Designing an antibody against a Blastopirellula leucine-rich repeat protein

A glutamate on a target helix sits at the heart of this site, hydrogen-bonded to both chains of the starting antibody Fv. The target is a leucine-rich repeat protein from Blastopirellula, present as two copies; its sequence here may be a single domain. All structures and outcomes below are computed, not measured in a laboratory.

Target: MPDADPTELIDTLRQLGAKLRLRKSGRLHTVDFSPCGAAITEEHLALLDAAQKLEELDLSGTSVTDVGVERLVAYKGLKLLTLTGSQVSADGVKLLRKRMIGCRIVFLETR

Starting antibody: VH: QVQLVQSGAEVKKPGASVKVSCKAFGYTFTNFFLHWVRQAPGQGLEWVGWIFPGIGKTNYAQKFQGRVTMTRDTSISTAYMELSRLRSDDTAVYYCARGGPTGAGFAIWGQGTMVTVSS VL: DIQMTQSPSSVSASVGDRVTIACRASESISKYLNWYQQRPGKAPQLLIYAASTLESGVPSRFSGSGSGTDFTLTINSLQPEDFATYYCQQYKGWRYTFGGGTKLEIK

Co-folded model of the target and the binder:
Amino acid sequence: MPDADPTELIDTLRQLGAKLRLRKSGRLHTVDFSPCGAAITEEHLALLDAAQKLEELDLSGTSVTDVGVERLVAYKGLKLLTLTGSQVSADGVKLLRKRMIGCRIVFLETR
Amino acid sequence: QVQLVQSGAEVKKPGASVKVSCKAFGYTFTNFFLHWVRQAPGQGLEWVGWIFPGIGKTNYAQKFQGRVTMTRDTSISTAYMELSRLRSDDTAVYYCARGGPTGAGFAIWGQGTMVTVSS
Amino acid sequence: DIQMTQSPSSVSASVGDRVTIACRASESISKYLNWYQQRPGKAPQLLIYAASTLESGVPSRFSGSGSGTDFTLTINSLQPEDFATYYCQQYKGWRYTFGGGTKLEIK
Repeated sequence: MPDADPTELIDTLRQLGAKLRLRKSGRLHTVDFSPCGAAITEEHLALLDAAQKLEELDLSGTSVTDVGVERLVAYKGLKLLTLTGSQVSADGVKLLRKRMIGCRIVFLETR
Repeated sequence: QVQLVQSGAEVKKPGASVKVSCKAFGYTFTNFFLHWVRQAPGQGLEWVGWIFPGIGKTNYAQKFQGRVTMTRDTSISTAYMELSRLRSDDTAVYYCARGGPTGAGFAIWGQGTMVTVSS
Repeated sequence: DIQMTQSPSSVSASVGDRVTIACRASESISKYLNWYQQRPGKAPQLLIYAASTLESGVPSRFSGSGSGTDFTLTINSLQPEDFATYYCQQYKGWRYTFGGGTKLEIK
């Protein structure tokens, strides 16, 4: 069987308040940081380097900025990235759309 | 109140190792990145690296790769920085620092630990 | 790595003066720049983050501006306690870098 993601990583993401979906293998499929809100920054993205099969990432309402954009392009396997209400700019979103072919980028303007 | 308290001054000979501690108070130690920054006498600030105590993940500045090891003990909310094969130009004050609520800057600093390397 | 160049390396000014300190990045860092104050014998203190946002508790006489490669820290109506060294620091990349510092001497 493929290796599961580290238990410490999964426990830490839950402690931060993220909602997770795991594959049967124990690898992360979805990390949803939206319940964490502004407490999540682009530094926390460094934690996901160990998530070998991550497919969906929700950063809605987080403090992730365009600094995080350069870090996010490294996640070549992502299929869905949600940035609504984050601190990423329209220019950052344009860069992500160019660089992350095959990943749907959700960025809804707030009023 | 949020506070970082570091171990006391060290005097070492070239070739030795030093291990500096940083104890965290007043916040959830495992939820925040902790950075190490040094300052040689009369010189500017130099970033050494970070650790994320929740899983022990580290990232080091290139010039310290292979000589620095950052660890932590989550049971006592304490981070450590160990620097090996010391040289005289490693003489500096070593600070631990934490990002603020926004994570953008180092809002919380330890008091600093003077490490003197002399023959 | 992104290099940060501060100017001037030192400046001497009188209480009440307006002082401007410059910081230049070797490549665009958007607005991802912090300013720190370090008084002699003390740890640095965060003054400004994201180029222009004052940290809580920082007096309003401090302000920051700039985007891209050129940034400034301005101190209006200089006070005796502002005698310190000031550092800029970029956080766009994974590896953070500081400027060389600007020492502010008050006559």

Numbering is sequential along each chain. Antibody residues are labelled heavy-chain or light-chain, and the residues they contact belong to the target. Each candidate is built on and compared with the reference, the best design so far.

1. What does heavy-chain Gly99Lys + light-chain Trp94Tyr do? The glycine has no lasting contact; the tryptophan lies against Leu45, Ala46 and Arg71. Result: predicted affinity is higher, and this becomes the reference. The lysine forms a salt bridge with Glu43 and the tyrosine hydrogen-bonds to Arg71. These polar gains plausibly outweigh contacts lost elsewhere with His44, Ala46 and Arg71.

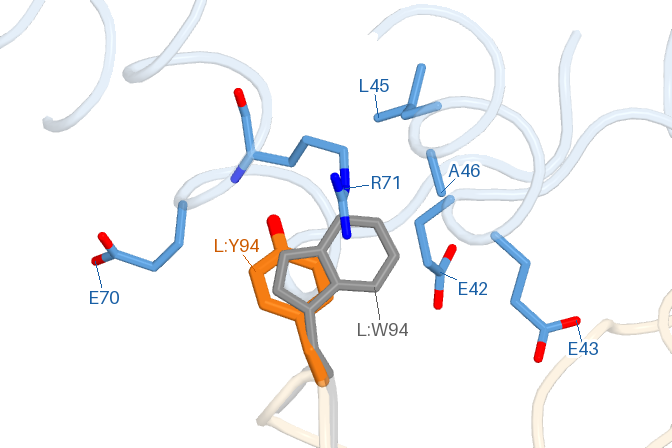
Light-chain Trp94Tyr, with the old side chain gray, the new one orange, and target residues including Leu45, Ala46 and Arg71 blue. These views use one predicted model apiece and draw its polar contacts as dashes; a bond that most other predictions lack is treated as absent in the text.

2. How does heavy-chain Ile55Phe + light-chain Tyr32Gln fare? The isoleucine nestles against Glu8, Thr12 and Leu47; the tyrosine touches Thr65 and Val67 and hydrogen-bonds to Asp66. Result: it comes out far behind in the prediction. No reliable bound structure emerges, so crowding by the phenyl ring is only a guess.

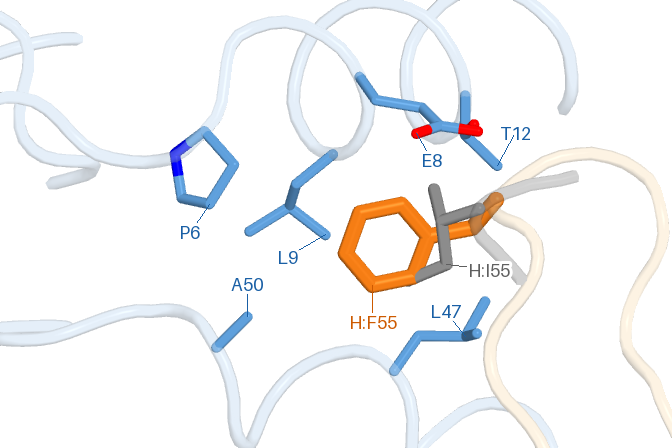
Heavy-chain Ile55Phe with target Glu8, Thr12 and Leu47.

3. What follows from heavy-chain Asn31Met + light-chain Tyr94His? The asparagine touches Leu16, and the tyrosine hydrogen-bonds to Arg71. Result: the pair is predicted to be tolerated, without gain, so the reference stays. Methionine reaches Gln15 as well as Leu16, while histidine only grazes Arg71. The changes may cancel, or each may matter little.

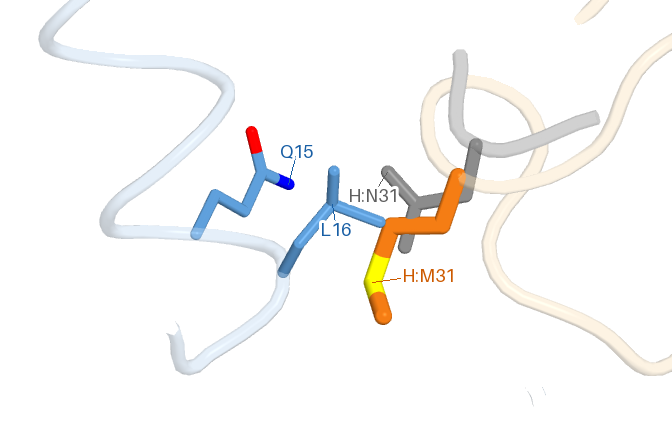
Heavy-chain Asn31Met with target Gln15 and Leu16.

4. What about heavy-chain Asn31Ile + Ala104Arg? The asparagine rests on Leu16, while the alanine has no consistent partner. Result: this candidate outperforms in silico and becomes the reference. Isoleucine lies against Gln15 and Leu16, and arginine brushes Ser63, Thr65 and Gln87. Better hydrophobic packing, the arginine's reach, or both could be responsible.

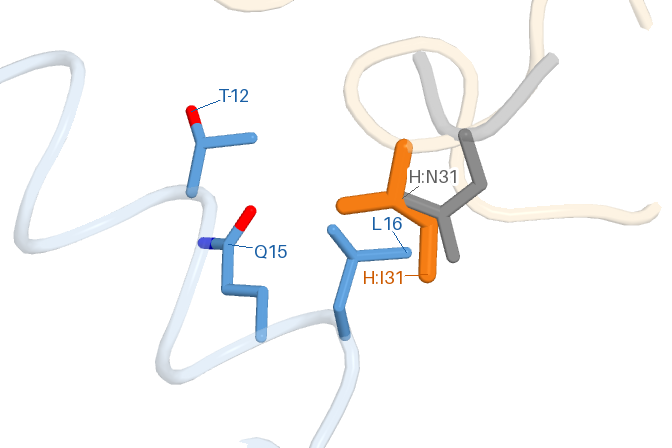
Heavy-chain Asn31Ile with target Thr12, Gln15 and Leu16.

5. How does heavy-chain Ile55Lys + light-chain Tyr96Met compare? The isoleucine contacts Glu8, Leu9 and Leu47; the tyrosine hydrogen-bonds to Glu43. Result: the pair is predicted to be severely damaging, and the complex cannot be modelled with confidence. Placing a charge among leucines may be costly, as may removing the hydroxyl that serves Glu43.

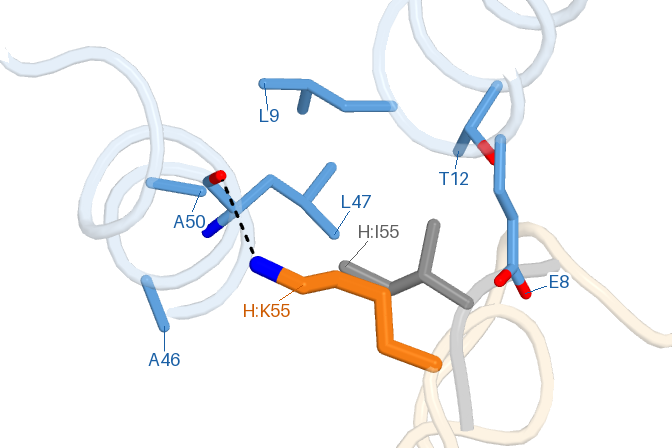
Heavy-chain Ile55Lys with target Glu8, Leu9 and Leu47.

6. What is the effect of heavy-chain Thr30Asn + Phe32Glu? The threonine hydrogen-bonds to Gln15; the phenylalanine makes no persistent contact. Result: it is predicted to be advantageous, and both replacements join the reference. Asparagine only skims Gln15, glutamate finds no stable partner, and heavy-chain Phe33 loses touch with Leu47. The contacts do not explain the gain.

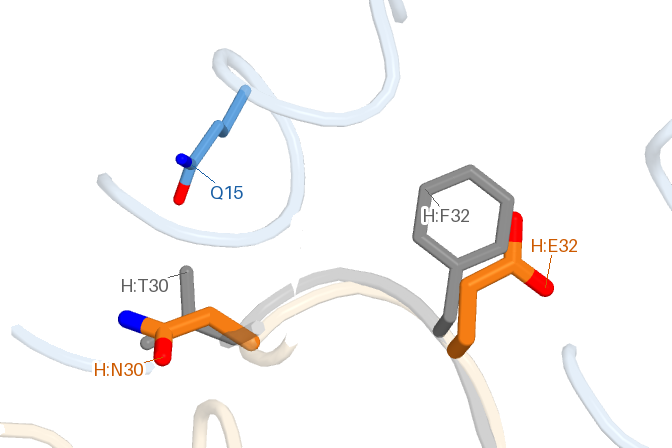
Heavy-chain Thr30Asn + Phe32Glu with target Gln15.

7. Where does heavy-chain Thr28Gln + light-chain Tyr32Thr land? The original threonine grazes Gln15; the tyrosine hydrogen-bonds to Thr65 and leans on Val67. Result: it comes out about level in the prediction and is not kept. Glutamine gains a hydrogen bond to Gln15, while the new threonine scarcely reaches Val67, possibly an even trade.

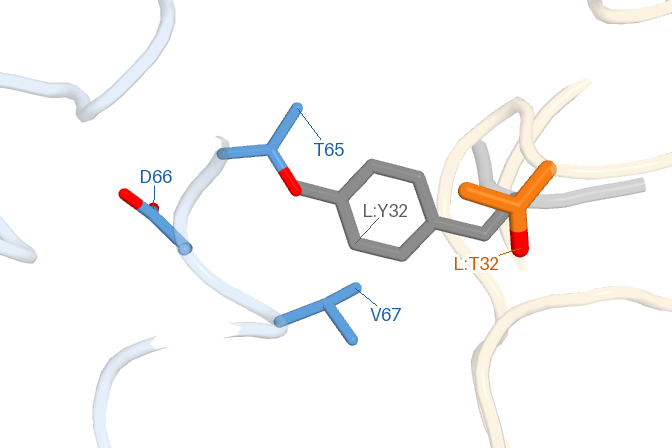
Light-chain Tyr32Thr with target Thr65, Asp66 and Val67.

8. What happens with heavy-chain Asn30Ser + Ile31Asn? The outgoing asparagine skims Gln15, and the isoleucine covers Gln15 and Leu16. Result: predicted affinity is lower. Serine hydrogen-bonds to Gln15, but the incoming asparagine touches only Leu16. This suggests that nonpolar coverage here is worth more than a hydrogen bond that water could also supply.

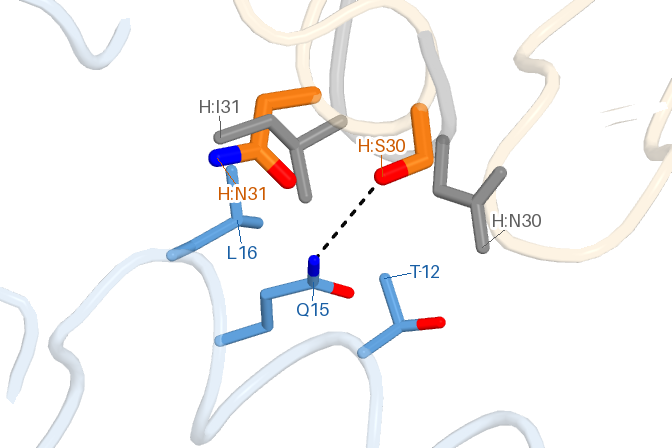
Heavy-chain Asn30Ser + Ile31Asn with target Thr12, Gln15 and Leu16.

9. How does heavy-chain Ile31Ser + light-chain Tyr96Asn perform? The isoleucine sits on Gln15 and Leu16; the tyrosine donates a hydrogen bond to Glu43. Result: it is expected to be a weaker binder. Serine hardly meets Gln15 and Leu16, and asparagine holds no contact. Both are probably too short, though their effects cannot be separated.

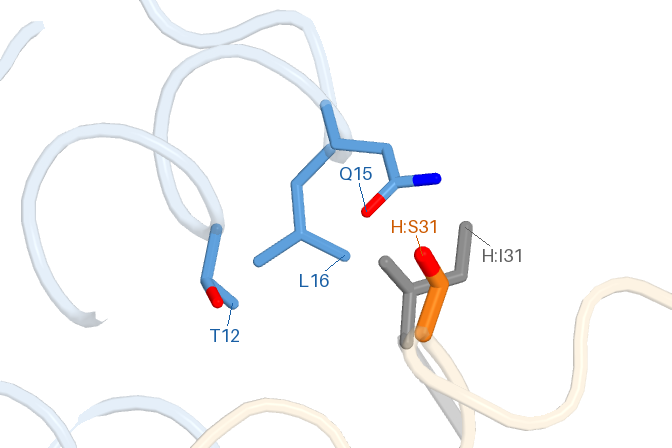
Heavy-chain Ile31Ser with target Thr12, Gln15 and Leu16.

10. What comes of heavy-chain Phe33Tyr + Phe52Val? The first ring lies against Glu43 and His44, the second against Thr12 and Leu47. Result: the candidate underperforms badly in silico. Tyrosine hydrogen-bonds to the Glu43 backbone and touches Ala46 instead of His44, while valine only brushes Leu47. Heavy-chain His35 and Lys99 gain contacts with Glu43, but apparently cannot make up for the lost aromatic packing.

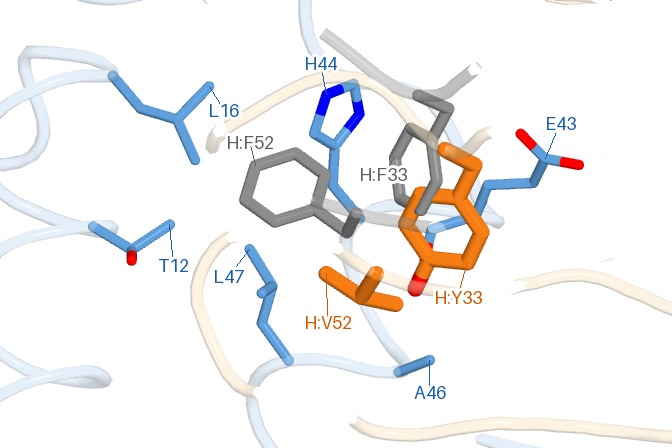
Heavy-chain Phe33Tyr + Phe52Val with target Thr12, Glu43, His44 and Leu47.

11. What does heavy-chain Ile55Asp + light-chain Tyr32Lys bring? The isoleucine meets Glu8, Thr12 and Leu47; the tyrosine meets Thr65 and Val67. Result: predicted affinity is far lower, with no dependable model of the complex. A carboxylate would plausibly suit neither acidic Glu8 nor nonpolar Leu47, although the lysine may contribute.

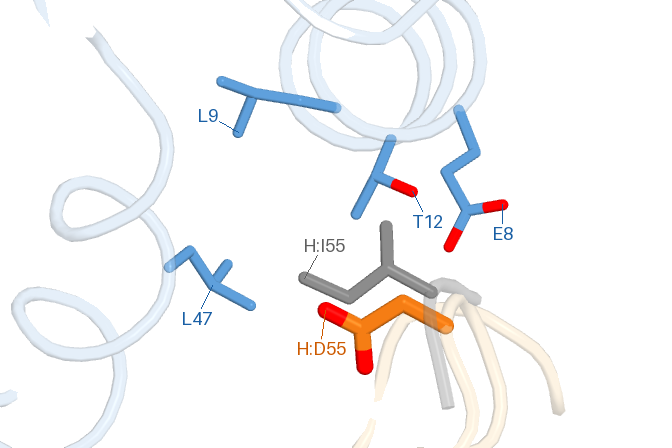
Heavy-chain Ile55Asp with target Glu8, Thr12 and Leu47.

12. How does heavy-chain Phe33Tyr + Ile55Trp turn out? The phenylalanine contacts Glu43 and His44, and the isoleucine contacts Glu8, Thr12 and Leu47. Result: it is expected to be a much weaker binder, and its placement on the target is uncertain. Both replacements add bulk where the fit may already be snug.

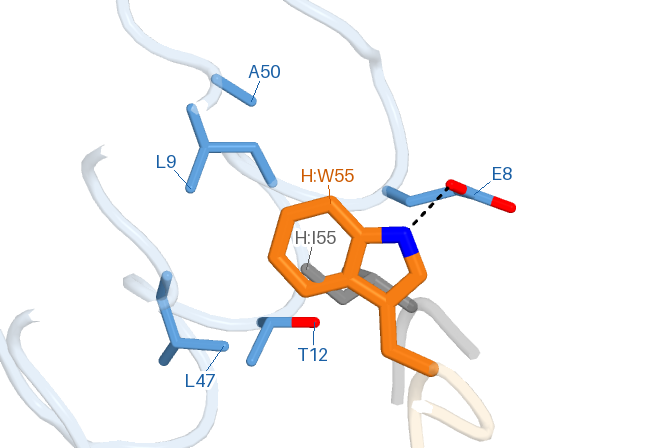
Heavy-chain Ile55Trp with target Glu8, Thr12 and Leu47.

13. What about heavy-chain Asn30Asp + Phe33Tyr? The asparagine lightly touches Gln15; the phenylalanine rests on Glu43 and His44. Result: the pair is predicted to be highly damaging, and no trustworthy binding geometry is found. The added hydroxyl may be hard to accommodate, but the new negative charge could also matter.

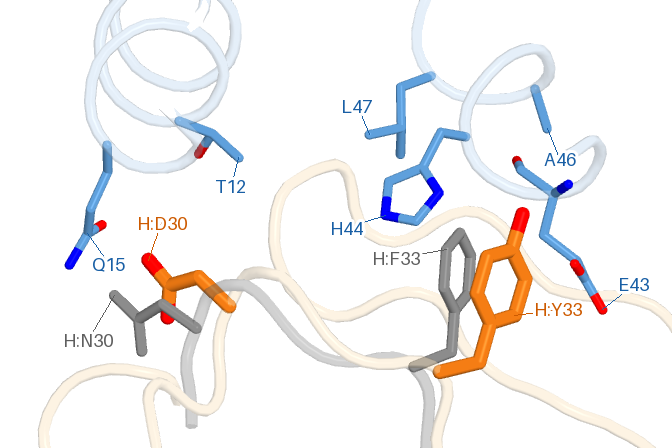
Heavy-chain Asn30Asp + Phe33Tyr overlaid on the reference's pose, with target Gln15, Glu43 and His44.

14. Where does heavy-chain Phe33Thr + Gly54Ser stand? The phenylalanine covers Glu43 and His44, while the glycine just reaches Glu8 and Thr12. Result: it falls far behind in the prediction. Threonine hydrogen-bonds to Glu43, serine does so to Thr12, and heavy-chain Phe52 picks up His44. Losing the ring may outweigh these gains, and heavy-chain Lys57 now approaches the similarly charged target Arg71.

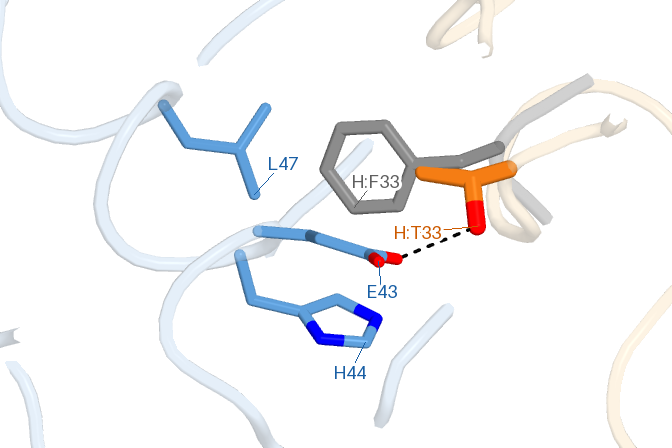
Heavy-chain Phe33Thr with target Glu43, His44 and Leu47.

15. What follows from heavy-chain Leu34Met + light-chain Tyr94Trp? The leucine has no regular target contact; the tyrosine now lies against Glu42. Result: predicted affinity is about unchanged, and the reference stays. Methionine likewise has no partner, while tryptophan spreads over Glu42, Val67, Gly68 and Arg71. Broader contact here seems to add little.

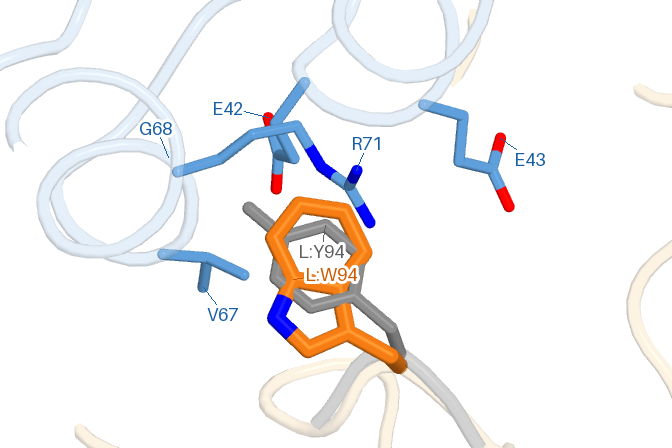
Light-chain Tyr94Trp with target Glu42, Val67, Gly68 and Arg71.

16. How does light-chain Tyr32Asp + Tyr94Asn fare? The first tyrosine engages Thr65 and Val67, the second Glu42. Result: the pair is predicted to be tolerated but is not carried forward. Aspartate keeps no stable contact, and asparagine only grazes Glu42, Glu43 and Arg71. Neither ring appears essential.

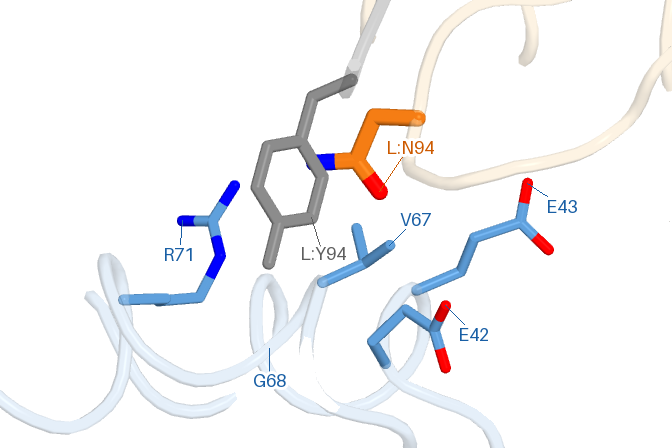
Light-chain Tyr94Asn with target Glu42, Glu43 and Arg71.

17. What does heavy-chain Gly103Arg + light-chain Tyr32Phe do? The glycine skims Thr41; the tyrosine hydrogen-bonds to Thr65 and touches Val67. Result: it underperforms in silico. Arginine presses against Thr41, and phenylalanine lies on Asp66 and Val67 without the hydrogen bond. Since candidates 7 and 16 tolerate losing that bond, replacing the small, flexible glycine is the likelier cause.

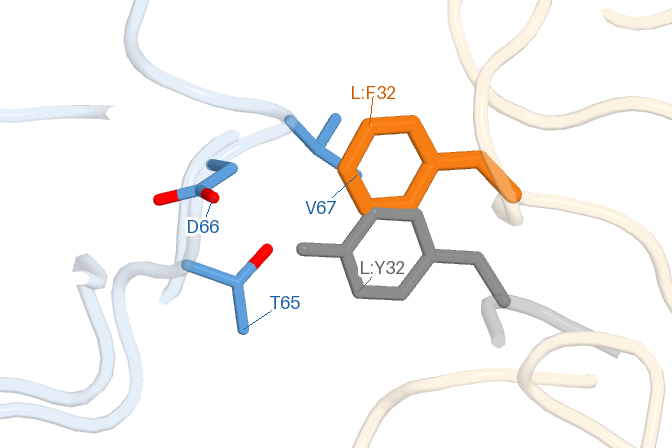
Light-chain Tyr32Phe with target Thr65, Asp66 and Val67.

The best design is candidate 6, which comes out far ahead of the starting antibody in the prediction and has a confidently modelled interface. It carries heavy-chain Thr30Asn + Asn31Ile + Phe32Glu + Gly99Lys + Ala104Arg and light-chain Trp94Tyr.

Final antibody: VH: QVQLVQSGAEVKKPGASVKVSCKAFGYTFNIEFLHWVRQAPGQGLEWVGWIFPGIGKTNYAQKFQGRVTMTRDTSISTAYMELSRLRSDDTAVYYCARKGPTGRGFAIWGQGTMVTVSS VL: DIQMTQSPSSVSASVGDRVTIACRASESISKYLNWYQQRPGKAPQLLIYAASTLESGVPSRFSGSGSGTDFTLTINSLQPEDFATYYCQQYKGYRYTFGGGTKLEIK

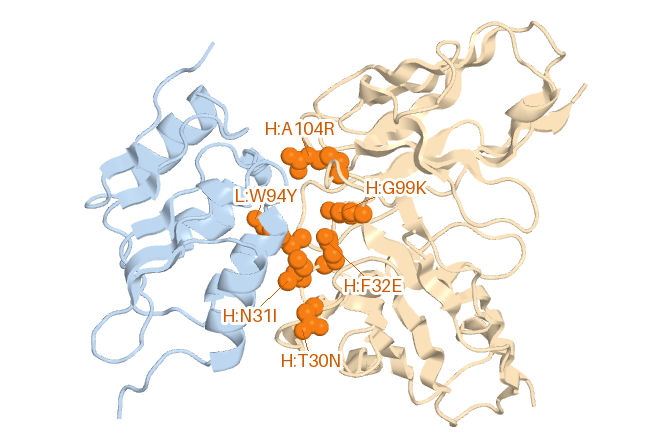
The final complex, with the target pale blue, the antibody pale orange, and side chains that differ from the start as orange spheres.

Against this target, the predictions favor closely fitted hydrophobic side chains on the helices. Heavy-chain Ile31 covers Gln15 and Leu16, heavy-chain Phe33 covers Glu43 and His44, and heavy-chain Trp50 rests on Ala46. Heavy-chain Phe52 and Ile55 share the patch formed by Thr12 and Leu47.

They also favor positive charges and hydrogen-bond donors facing the target's acids. In the final model, heavy-chain Lys57, Lys99 and Arg104 form salt bridges with Asp49, Glu43 and Glu42 respectively, and light-chain Tyr96 hydrogen-bonds to Glu43. Light-chain positions 32 and 94 look more permissive, accepting smaller polar residues in place of their rings.

The predictions argue against charged or aromatic residues at heavy-chain 55, tyrosine or threonine at heavy-chain 33, and small polar residues at heavy-chain 31. On thinner evidence, they also disfavor shrinking heavy-chain Phe52, removing light-chain Tyr96, or enlarging heavy-chain Gly54 or Gly103. Every replacement comes paired with another, so these preferences remain inferences, but a new hydrogen bond repeatedly fails to repay lost hydrophobic packing on the helices.